# Substitutions in a helical minibinder against NirD

The surface this binder covers is a patch of strands and loops on NirD, the small subunit of nitrite reductase from Paenibacillus. A methionine, a cysteine and a histidine offer places to pack, with charged side chains around them.

Target sequence: METNTTTNRIRIANLNEIDRRGARTVRIHDTEIAVFRLSDGSVHALENRCPHKGGRLSEGMICGSAIHCPLHDWKVDLSTGRVQEPDTGCVTAYPTEIDGESGAVYIVI

Starting binder, 93 residues: MSPKEIRREILRLLKKNKREIEKVLKEFKKVVKRAPPKIQPEYERARREFRMFKKKVKKSDPTKRELNDLLEIIEWIIEVTKKLKIVIKEILQ

This is the structural model for those sequences.
């Protein structure tokens, strides 16, 4: 559903549909996006493609503030999309919003 | 718990359980297609996370936030291992 506001918000799930330390995927336009829920309950969204060899980040391990890619264990910062040293690169990070009353999770594009 | 106490507990759990986890994951691999559908994703996740967990525990000086997550991960893997062991026994009885 599209909105006529100045902000493009796409509802992708309810918070309770994303397990803690888990992920869900959504396809928006031609991009698969992974939506992660951390132990503290916060939500983060990244392009679901590791910049190294294209591993699906949604299948990795969330630890601290990073998602560890399942192919070669590259660590991608969940807030910024930047790969942690000693590796390099980045993926698109998308702002997220959570409606505190309903629990609806949005990606802002 | 302090970061030092969390790290000590992680290492204690790993030392105590590593051999059993590895044995059960290896045995479950042989029967995974015969297992109930609900357990199969847990097995695959436990297998991948245990590999990444072992690498993370060895390499760095984790933050307290990272240590809390690693503790949750090893505790969860231990619980999944118990489930897998029961399923193996039921399949092979």
């Amino acid at each position: 559903m599209e909105t006529n506001t100045t902000t493009n918000r796409i509802r992708i799930a309810n918070l309770n549909e994303i397990d803690r330390r888990g992920a869900r995927t959504v396809r928006i336009h031609d991009t698969e996006i992974a939506v992660f829920r951390l132990s503290d309950g916060s939500v983060h969204a990244l392009e679901n493609r590791c910049p190294h060899k294209g591993g699906r980040l949604s299948e990795g391990m969330i630890c601290g503030s990073a998602i560890h890619c399942p192919l070669h264990d590259w660590k991608v910062d969940l807030s910024t999309g930047r790969v942690q040293e000693p590796d390099t690169g980045c993926v698109t990070a998308y702002p997220t919003e959570i409606d505190g009353e309903s629990g609806a999770v949005y990606i802002v594009i | 718990m302090s970061p030092k106490e969390i790290r000590r507990e992680i290492l204690r759990l790993l030392k105590k359980n590593k051999r059993e986890i590895e044995k059960v994951l290896k045995e479950f691999k042989k029967v995974v297609k015969r297992a109930p559908p609900k357990i199969q994703p847990e097995y695959e996740r436990a297998r991948r996370e245990f590999r990444m967990f072992k690498k993370k525990v060895k390499k760095s000086d984790p933050t307290k936030r990272e240590l809390n997550d690693l503790l949750e991960i090893i505790e969860w893997i231990i619980e999944v291992t118990k489930k897998l062991k029961i399923v193996i026994k039921e399949i092979l009885q």

The binder lays its second and third helices across the target's Met61, Cys63 and His68, reaching out to the target's Arg21, Asp40 and Asp73. All structures here are modelled, and their binding effects are computed rather than measured. Each variant is made from the running best, initially the starting design.

## Variant 1: R48E/L70I/I73V

The binder's Arg48 hydrogen-bonds to the backbone of target Glu59. Its Leu70 rests on target Cys63, and its Ile73 on target Arg21 and Met61. The predicted effect of R48E/L70I/I73V on binding is a large impairment.

The variant cannot be placed reliably and is dropped. Putting a negative charge near a glutamate may hurt, as may reshaping the hydrophobic contacts.

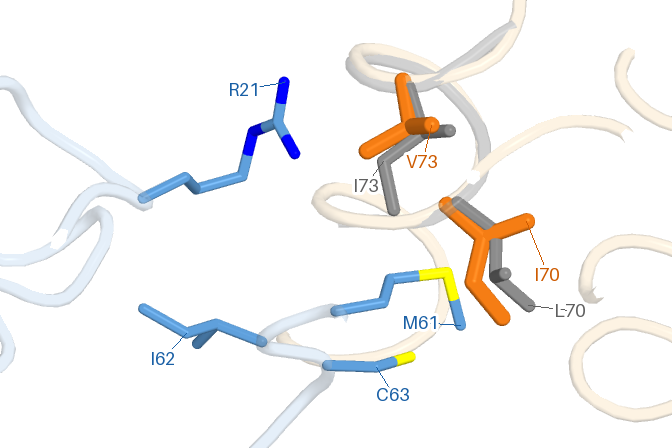
I73V and L70I overlaid on the earlier pose near target Arg21, Met61 and Cys63, with old side chains gray, new ones orange and target residues blue. Only one of the repeated predictions is pictured each time, with dashes for its possible hydrogen bonds; the text follows the consensus of the predictions, so the two can differ.

## Variant 2: R51E/M52G/E72R

Binder Arg51 hydrogen-bonds to the backbone of target Pro70 and forms a salt bridge with target Asp73. Binder Met52 lies over target Gly60, Met61 and His68, while binder Glu72 pairs with target Arg21. Relative to the running best, R51E/M52G/E72R greatly weakens the predicted association.

No dependable complex emerges. Both charge reversals could turn attraction into repulsion, and glycine removes packing and tends to destabilize helices.

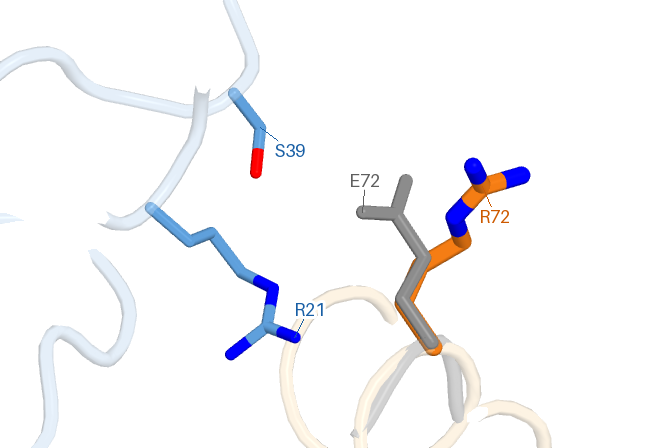
E72R overlaid on the earlier pose beside target Arg21 and Ser39.

## Variant 3: E49A/L70K/I73V

Binder Glu49 pairs with target Arg21 and touches target Met61; binder Leu70 and Ile73 cover target Cys63, Met61 and Arg21. With E49A/L70K/I73V, the design is predicted to be a much looser binder than the running best.

Its position on the target is uncertain. A lysine in a packing site is a plausible cost, but its effect cannot be separated from the other substitutions.

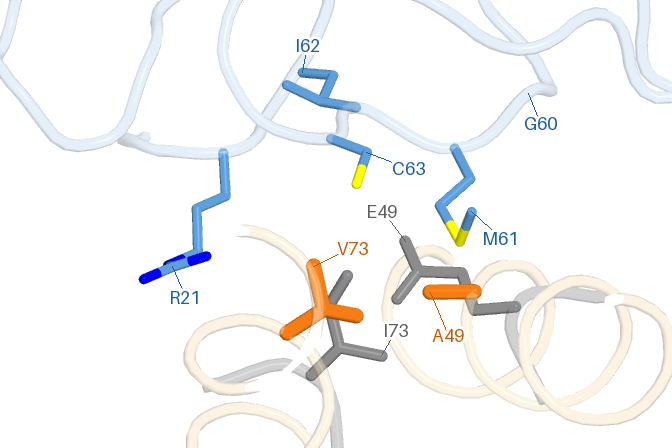
I73V and E49A near target Arg21, Met61 and Cys63.

## Variant 4: E66I

Binder Glu66 sits against target Cys63. With E66I in place, the binder is expected to hold the target far more loosely.

No trustworthy arrangement is found. Isoleucine might seem a natural neighbour for cysteine, and the original contact does not explain so large a loss.

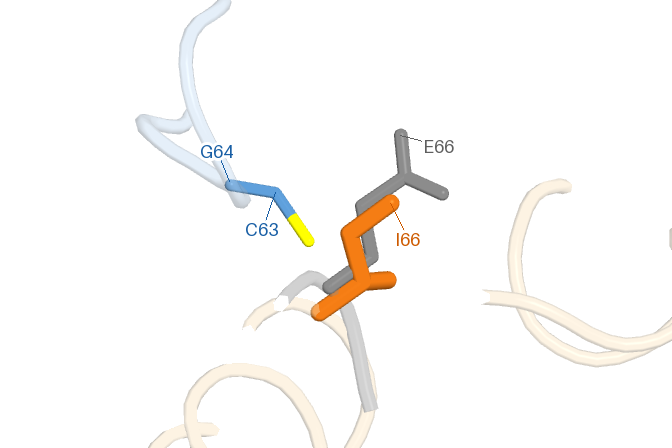
E66I beside target Cys63 and Gly64.

## Variant 5: R51K/K55N/E66T

Binder Arg51 and Lys55 both form salt bridges with target Asp73, and binder Glu66 touches target Cys63. R51K/K55N/E66T sharply weakens the modelled interaction.

The new contacts are unresolved. Lysine keeps arginine's charge but lacks its broad hydrogen-bonding group, asparagine gives up a charge, and threonine suits helices poorly. Any of these could contribute.

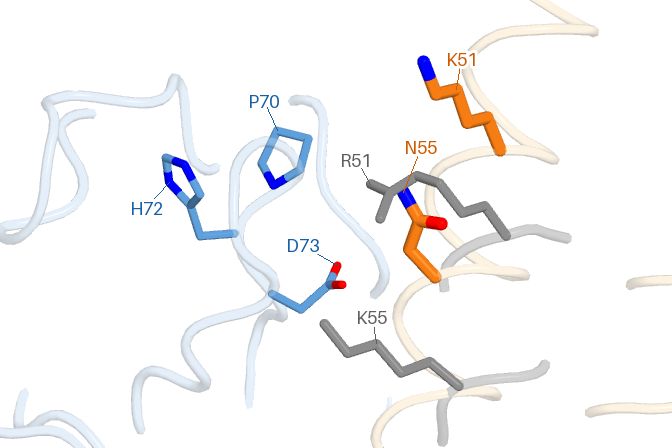
K55N and R51K overlaid on the earlier pose near target Pro70, His72 and Asp73.

## Variant 6: F53K/R65Y/L70F

Binder Phe53 only grazes target Met61. Binder Arg65 pairs with target Asp40 and lies against target Gly64, while binder Leu70 meets target Cys63. The model suggests that F53K/R65Y/L70F leaves affinity far lower than before.

No clear binding mode remains. Tyrosine cannot replace the salt bridge, and losing the phenylalanine may disturb packing within the binder.

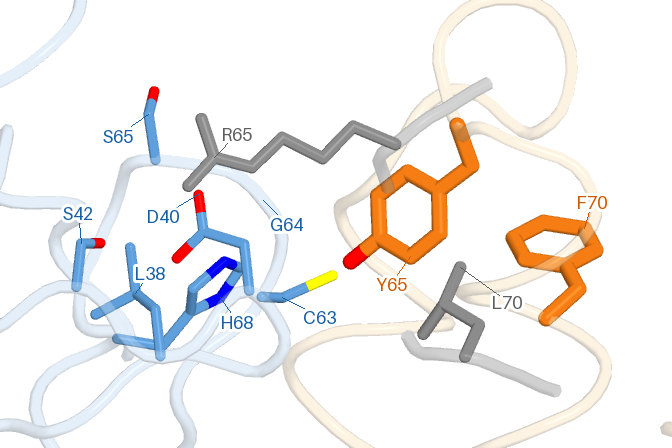
R65Y and L70F overlaid on the earlier pose near target Asp40, Cys63 and Gly64.

## Variant 7: K56V/R65F/D69L

Binder Lys56 lies against target Cys63 and His68, and binder Arg65 pairs with target Asp40. Binder Asp69 touches target Cys63 and hydrogen-bonds to the target's Ser39 and Gly64 backbone. For K56V/R65F/D69L, the prediction is a severe impairment.

The variant has no reliable placement. Its nonpolar side chains cannot supply the salt bridge or hydrogen bonds, which probably contributes.

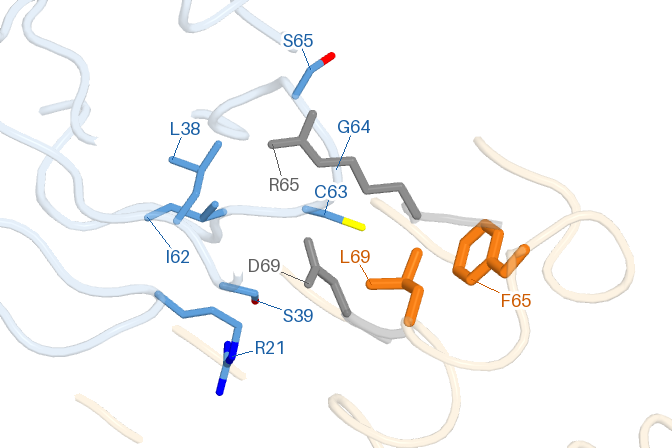
D69L and R65F overlaid on the earlier pose near target Ser39, Cys63 and Gly64.

## Variant 8: R45Q/R48N/M52G

Binder Arg45 hydrogen-bonds to the backbone of target Arg21, despite their like charges. Binder Arg48 bonds to the backbone of target Glu59, and binder Met52 covers target Gly60, Met61 and His68. Against the running best, R45Q/R48N/M52G greatly weakens the computed association.

The bound geometry is uncertain. Any relief from repulsion seems outweighed, perhaps by shorter reach and the missing methionine.

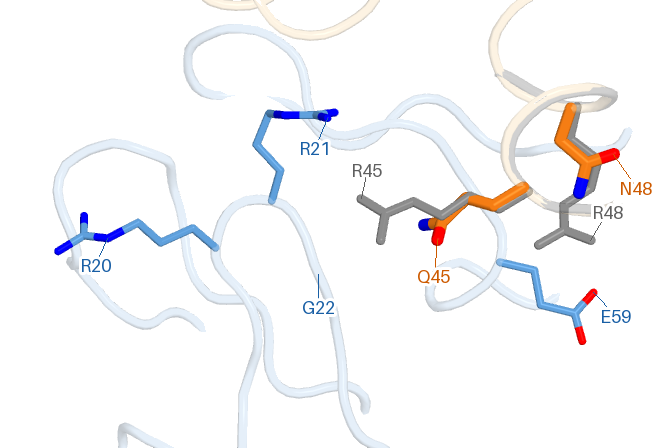
R45Q and R48N overlaid on the earlier pose near target Arg21 and Glu59.

## Variant 9: R51V

This substitution isolates binder Arg51, the partner of the target's Asp73 and Pro70 backbone. R51V yields a predicted binder much looser than the running best.

No convincing complex is modelled. Valine offers neither a charge nor a side-chain hydrogen bond, suggesting that the arginine helps anchor the helix to this target loop.

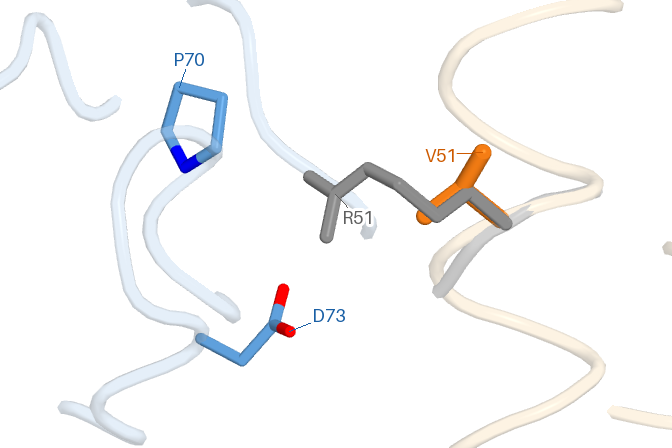
R51V overlaid on the earlier pose beside target Pro70 and Asp73.

## Variant 10: E66F

Binder Glu66, next to target Cys63, becomes aromatic. Carrying E66F, the binder is predicted to bind more loosely.

The phenylalanine still meets target Cys63. Binder Met52 gains target Pro70, and binder Lys56 reaches target Met61 and pairs with target Asp73. However, binder Arg51 and Lys55 lose their salt bridges to that aspartate, and the arginine loses its backbone hydrogen bond. These indirect losses probably outweigh the gains.

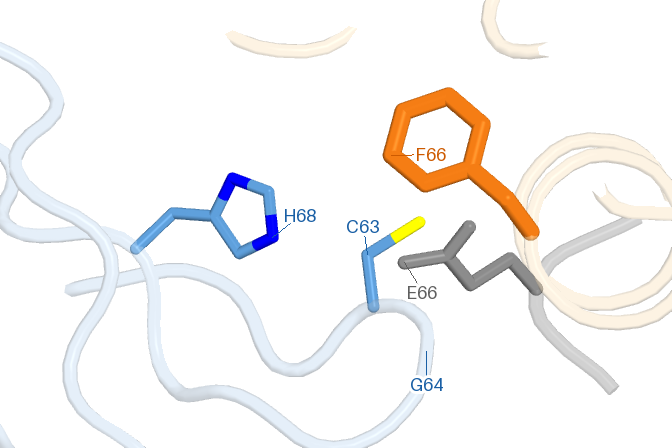
E66F near target Cys63, Gly64 and His68.

## Variant 11: L70F

Binder Leu70, which rests on target Cys63, is enlarged. L70F weakens the predicted interaction.

The ring keeps that contact. Binder Met52 gains target Pro70, while binder Lys56 touches target Met61 and hydrogen-bonds to target His68. Yet binder Arg51 loses its salt bridge with target Asp73, perhaps because the added bulk shifts how the helices sit.

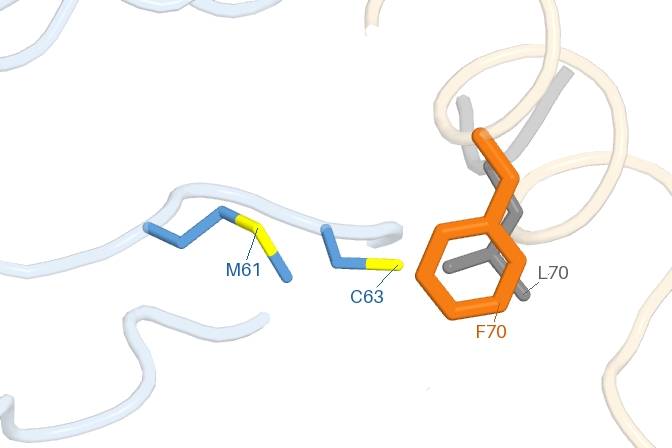
L70F beside target Met61 and Cys63.

## Variant 12: I73Y

Binder Ile73 lies against target Arg21 and Met61. The model puts affinity lower with I73Y than before.

Tyrosine retains this packing and hydrogen-bonds to the backbone of target Ile62. The binder's Arg45, Met52 and Lys56 gain contacts with the target's Asp19, Pro70 and Met61, respectively. The likely cost lies elsewhere: binder Glu49 loses its salt bridge with target Arg21, and binder Arg51 loses its bonds to target Pro70 and Asp73.

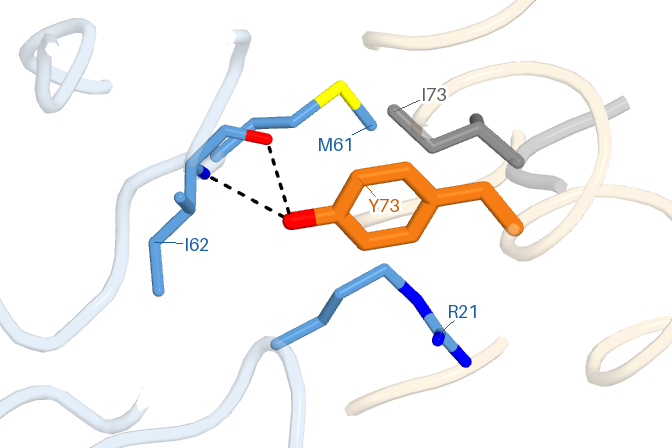
I73Y near target Arg21, Met61 and Ile62.

## Variant 13: E66Q

Binder Glu66, against target Cys63, becomes a neutral residue of similar shape. The computed effect of E66Q is a large impairment.

The variant cannot be positioned with confidence. Isoleucine, phenylalanine and glutamine all remove the charge and all fare worse, so charge may matter here, although no salt bridge with the target accounts for it.

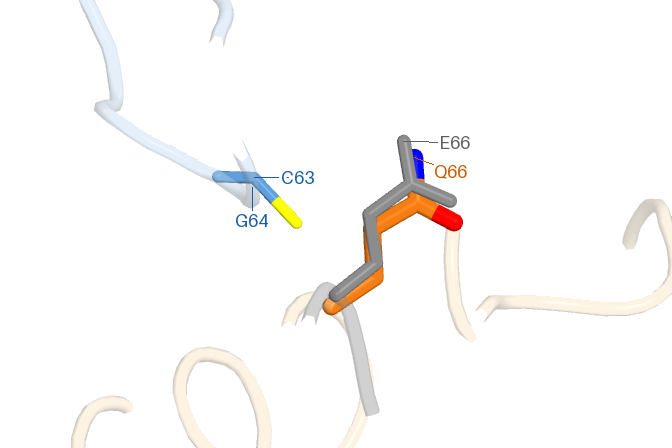
E66Q beside target Cys63 and Gly64.

## Variant 14: R51N/M52Y/R65V

Binder Arg51 and Arg65 pair with target Asp73 and Asp40, respectively, and binder Met52 covers target Gly60, Met61 and His68. Relative to the running best, R51N/M52Y/R65V is predicted to weaken association greatly.

No dependable pose results. Both arginines' charges are gone, and tyrosine may fit poorly where flexible methionine lies. The starting design remains the running best.

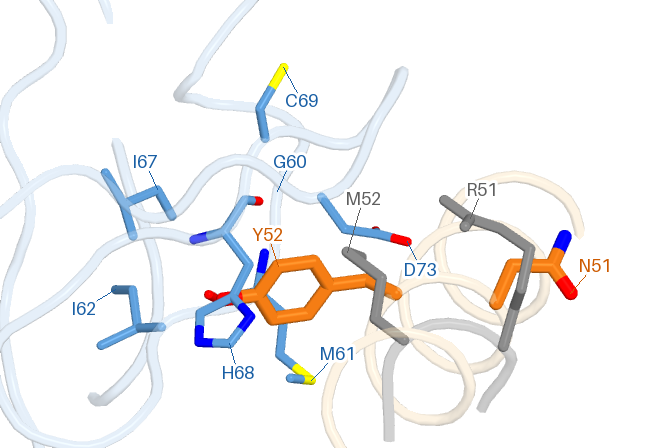
M52Y and R51N overlaid on the earlier pose near target Gly60, Met61, His68 and Asp73.

## Variant 15: P36S

Binder Pro36 sits in a loop and has no lasting contact with the target. P36S produces a predicted binder tighter than the running best.

Serine makes no stable contact either, but binder Met52 now touches target Pro70, and binder Asp69 touches target Arg21. Releasing proline's backbone constraint may let the helices settle differently, though the contacts do not establish this. P36S is carried forward.

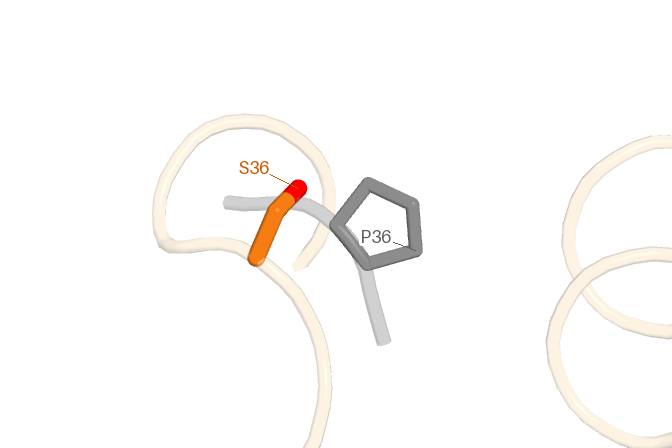
P36S, with no target residue close enough to be drawn.

## Variant 16: R51D

Binder Arg51, bonded to target Pro70 and Asp73, has its charge reversed. With R51D, the binder is expected to bind far more loosely.

Its placement is unresolved, and the substitution is dropped. Aspartate probably repels target Asp73, but neutral valine also fares badly, so simply losing the arginine may be enough.

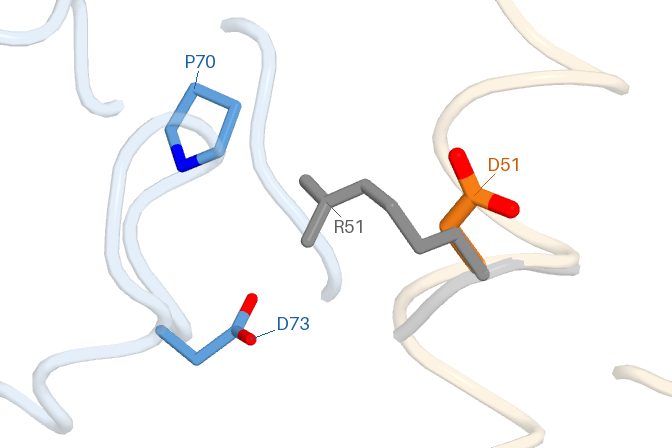
R51D overlaid on the earlier pose beside target Pro70 and Asp73.

## Variant 17: K33F/I39V/K56E

Binder Lys33, in the first helix, and Ile39, in the second, have no persistent target contacts. In the running best, binder Lys56 rests on target His68. K33F/I39V/K56E strengthens the modelled interaction.

The new Glu56 lies against target Met61 and His68 and forms a salt bridge with target Lys75, although binder Lys59 now sits near that same positive charge. The salt bridge is a plausible source of the gain, but no variant isolates it. All three substitutions join P36S in the running best.

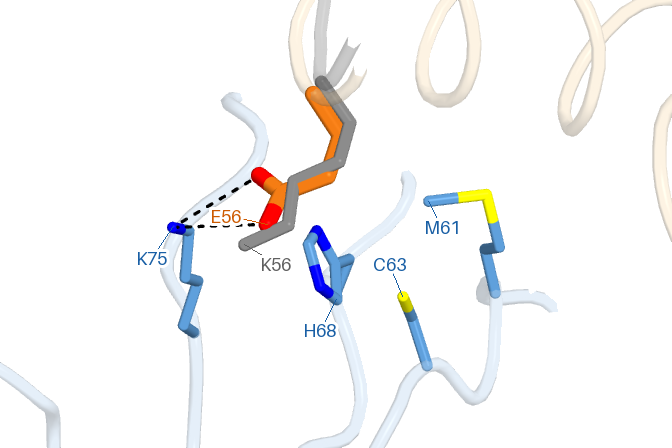
K56E near target Met61, Cys63, His68 and Lys75.

## Variant 18: K16E

Binder Lys16, in the first helix, makes no sustained contact with the target. The model suggests that K16E leaves affinity about where it was.

Glutamate also stays off the interface, which probably explains the indifference to charge. K16E is not kept.

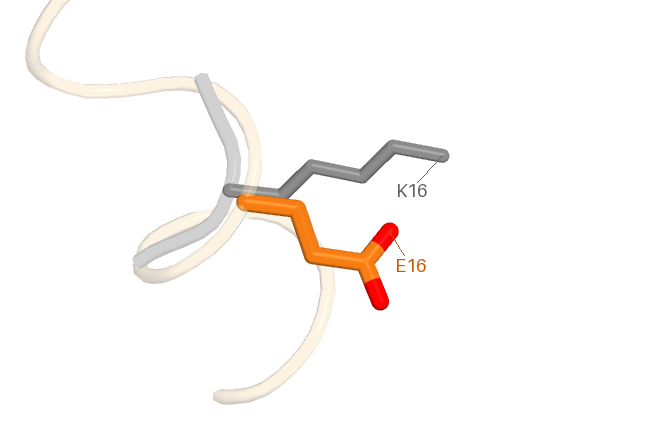
K16E, with no target residue near enough to be drawn.

## The final design: K33F/P36S/I39V/K56E

The overall best is variant 17, which has a confidently modelled interface and is predicted to bind far better than the starting design.

Final sequence: MSPKEIRREILRLLKKNKREIEKVLKEFKKVVFRASPKVQPEYERARREFRMFKKEVKKSDPTKRELNDLLEIIEWIIEVTKKLKIVIKEILQ

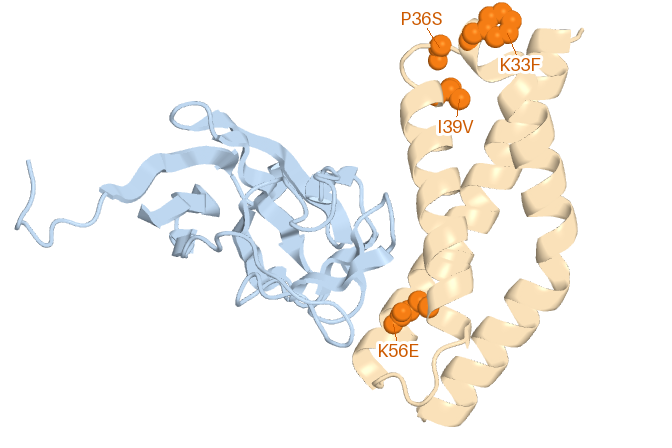
The whole final complex, with the target pale blue, the binder pale orange and the side chains that differ from the start as orange spheres.

## What this target wants from a binder

The predictions favor moderately sized nonpolar side chains over the middle of the patch. Binder Met52 covers target Gly60, Met61, His68 and Pro70, binder Leu70 meets target Cys63, and binder Ile73 meets target Met61.

Around these, they favor complementary charges. The best-supported choices are arginine at binder position 51, facing target Pro70 and Asp73, and glutamate at binder position 66, whose role is unexplained. The final model also pairs the binder's Lys55, Glu56, Arg65 and Glu72 with the target's Asp73, Lys75, Asp40 and Arg21, respectively, while binder Arg48 and Asp69 supply hydrogen bonds. These residues are changed only in combinations, so their individual worth is less certain. Away from the interface, serine is preferred to proline at binder position 36.

The predictions argue against replacing binder Arg51 or Glu66, against the aromatic residues tried at binder positions 66, 70 and 73, and against removing several polar contacts together. Added packing appears worthwhile only when the binder keeps its hold on the target's Pro70 and Asp73 loop.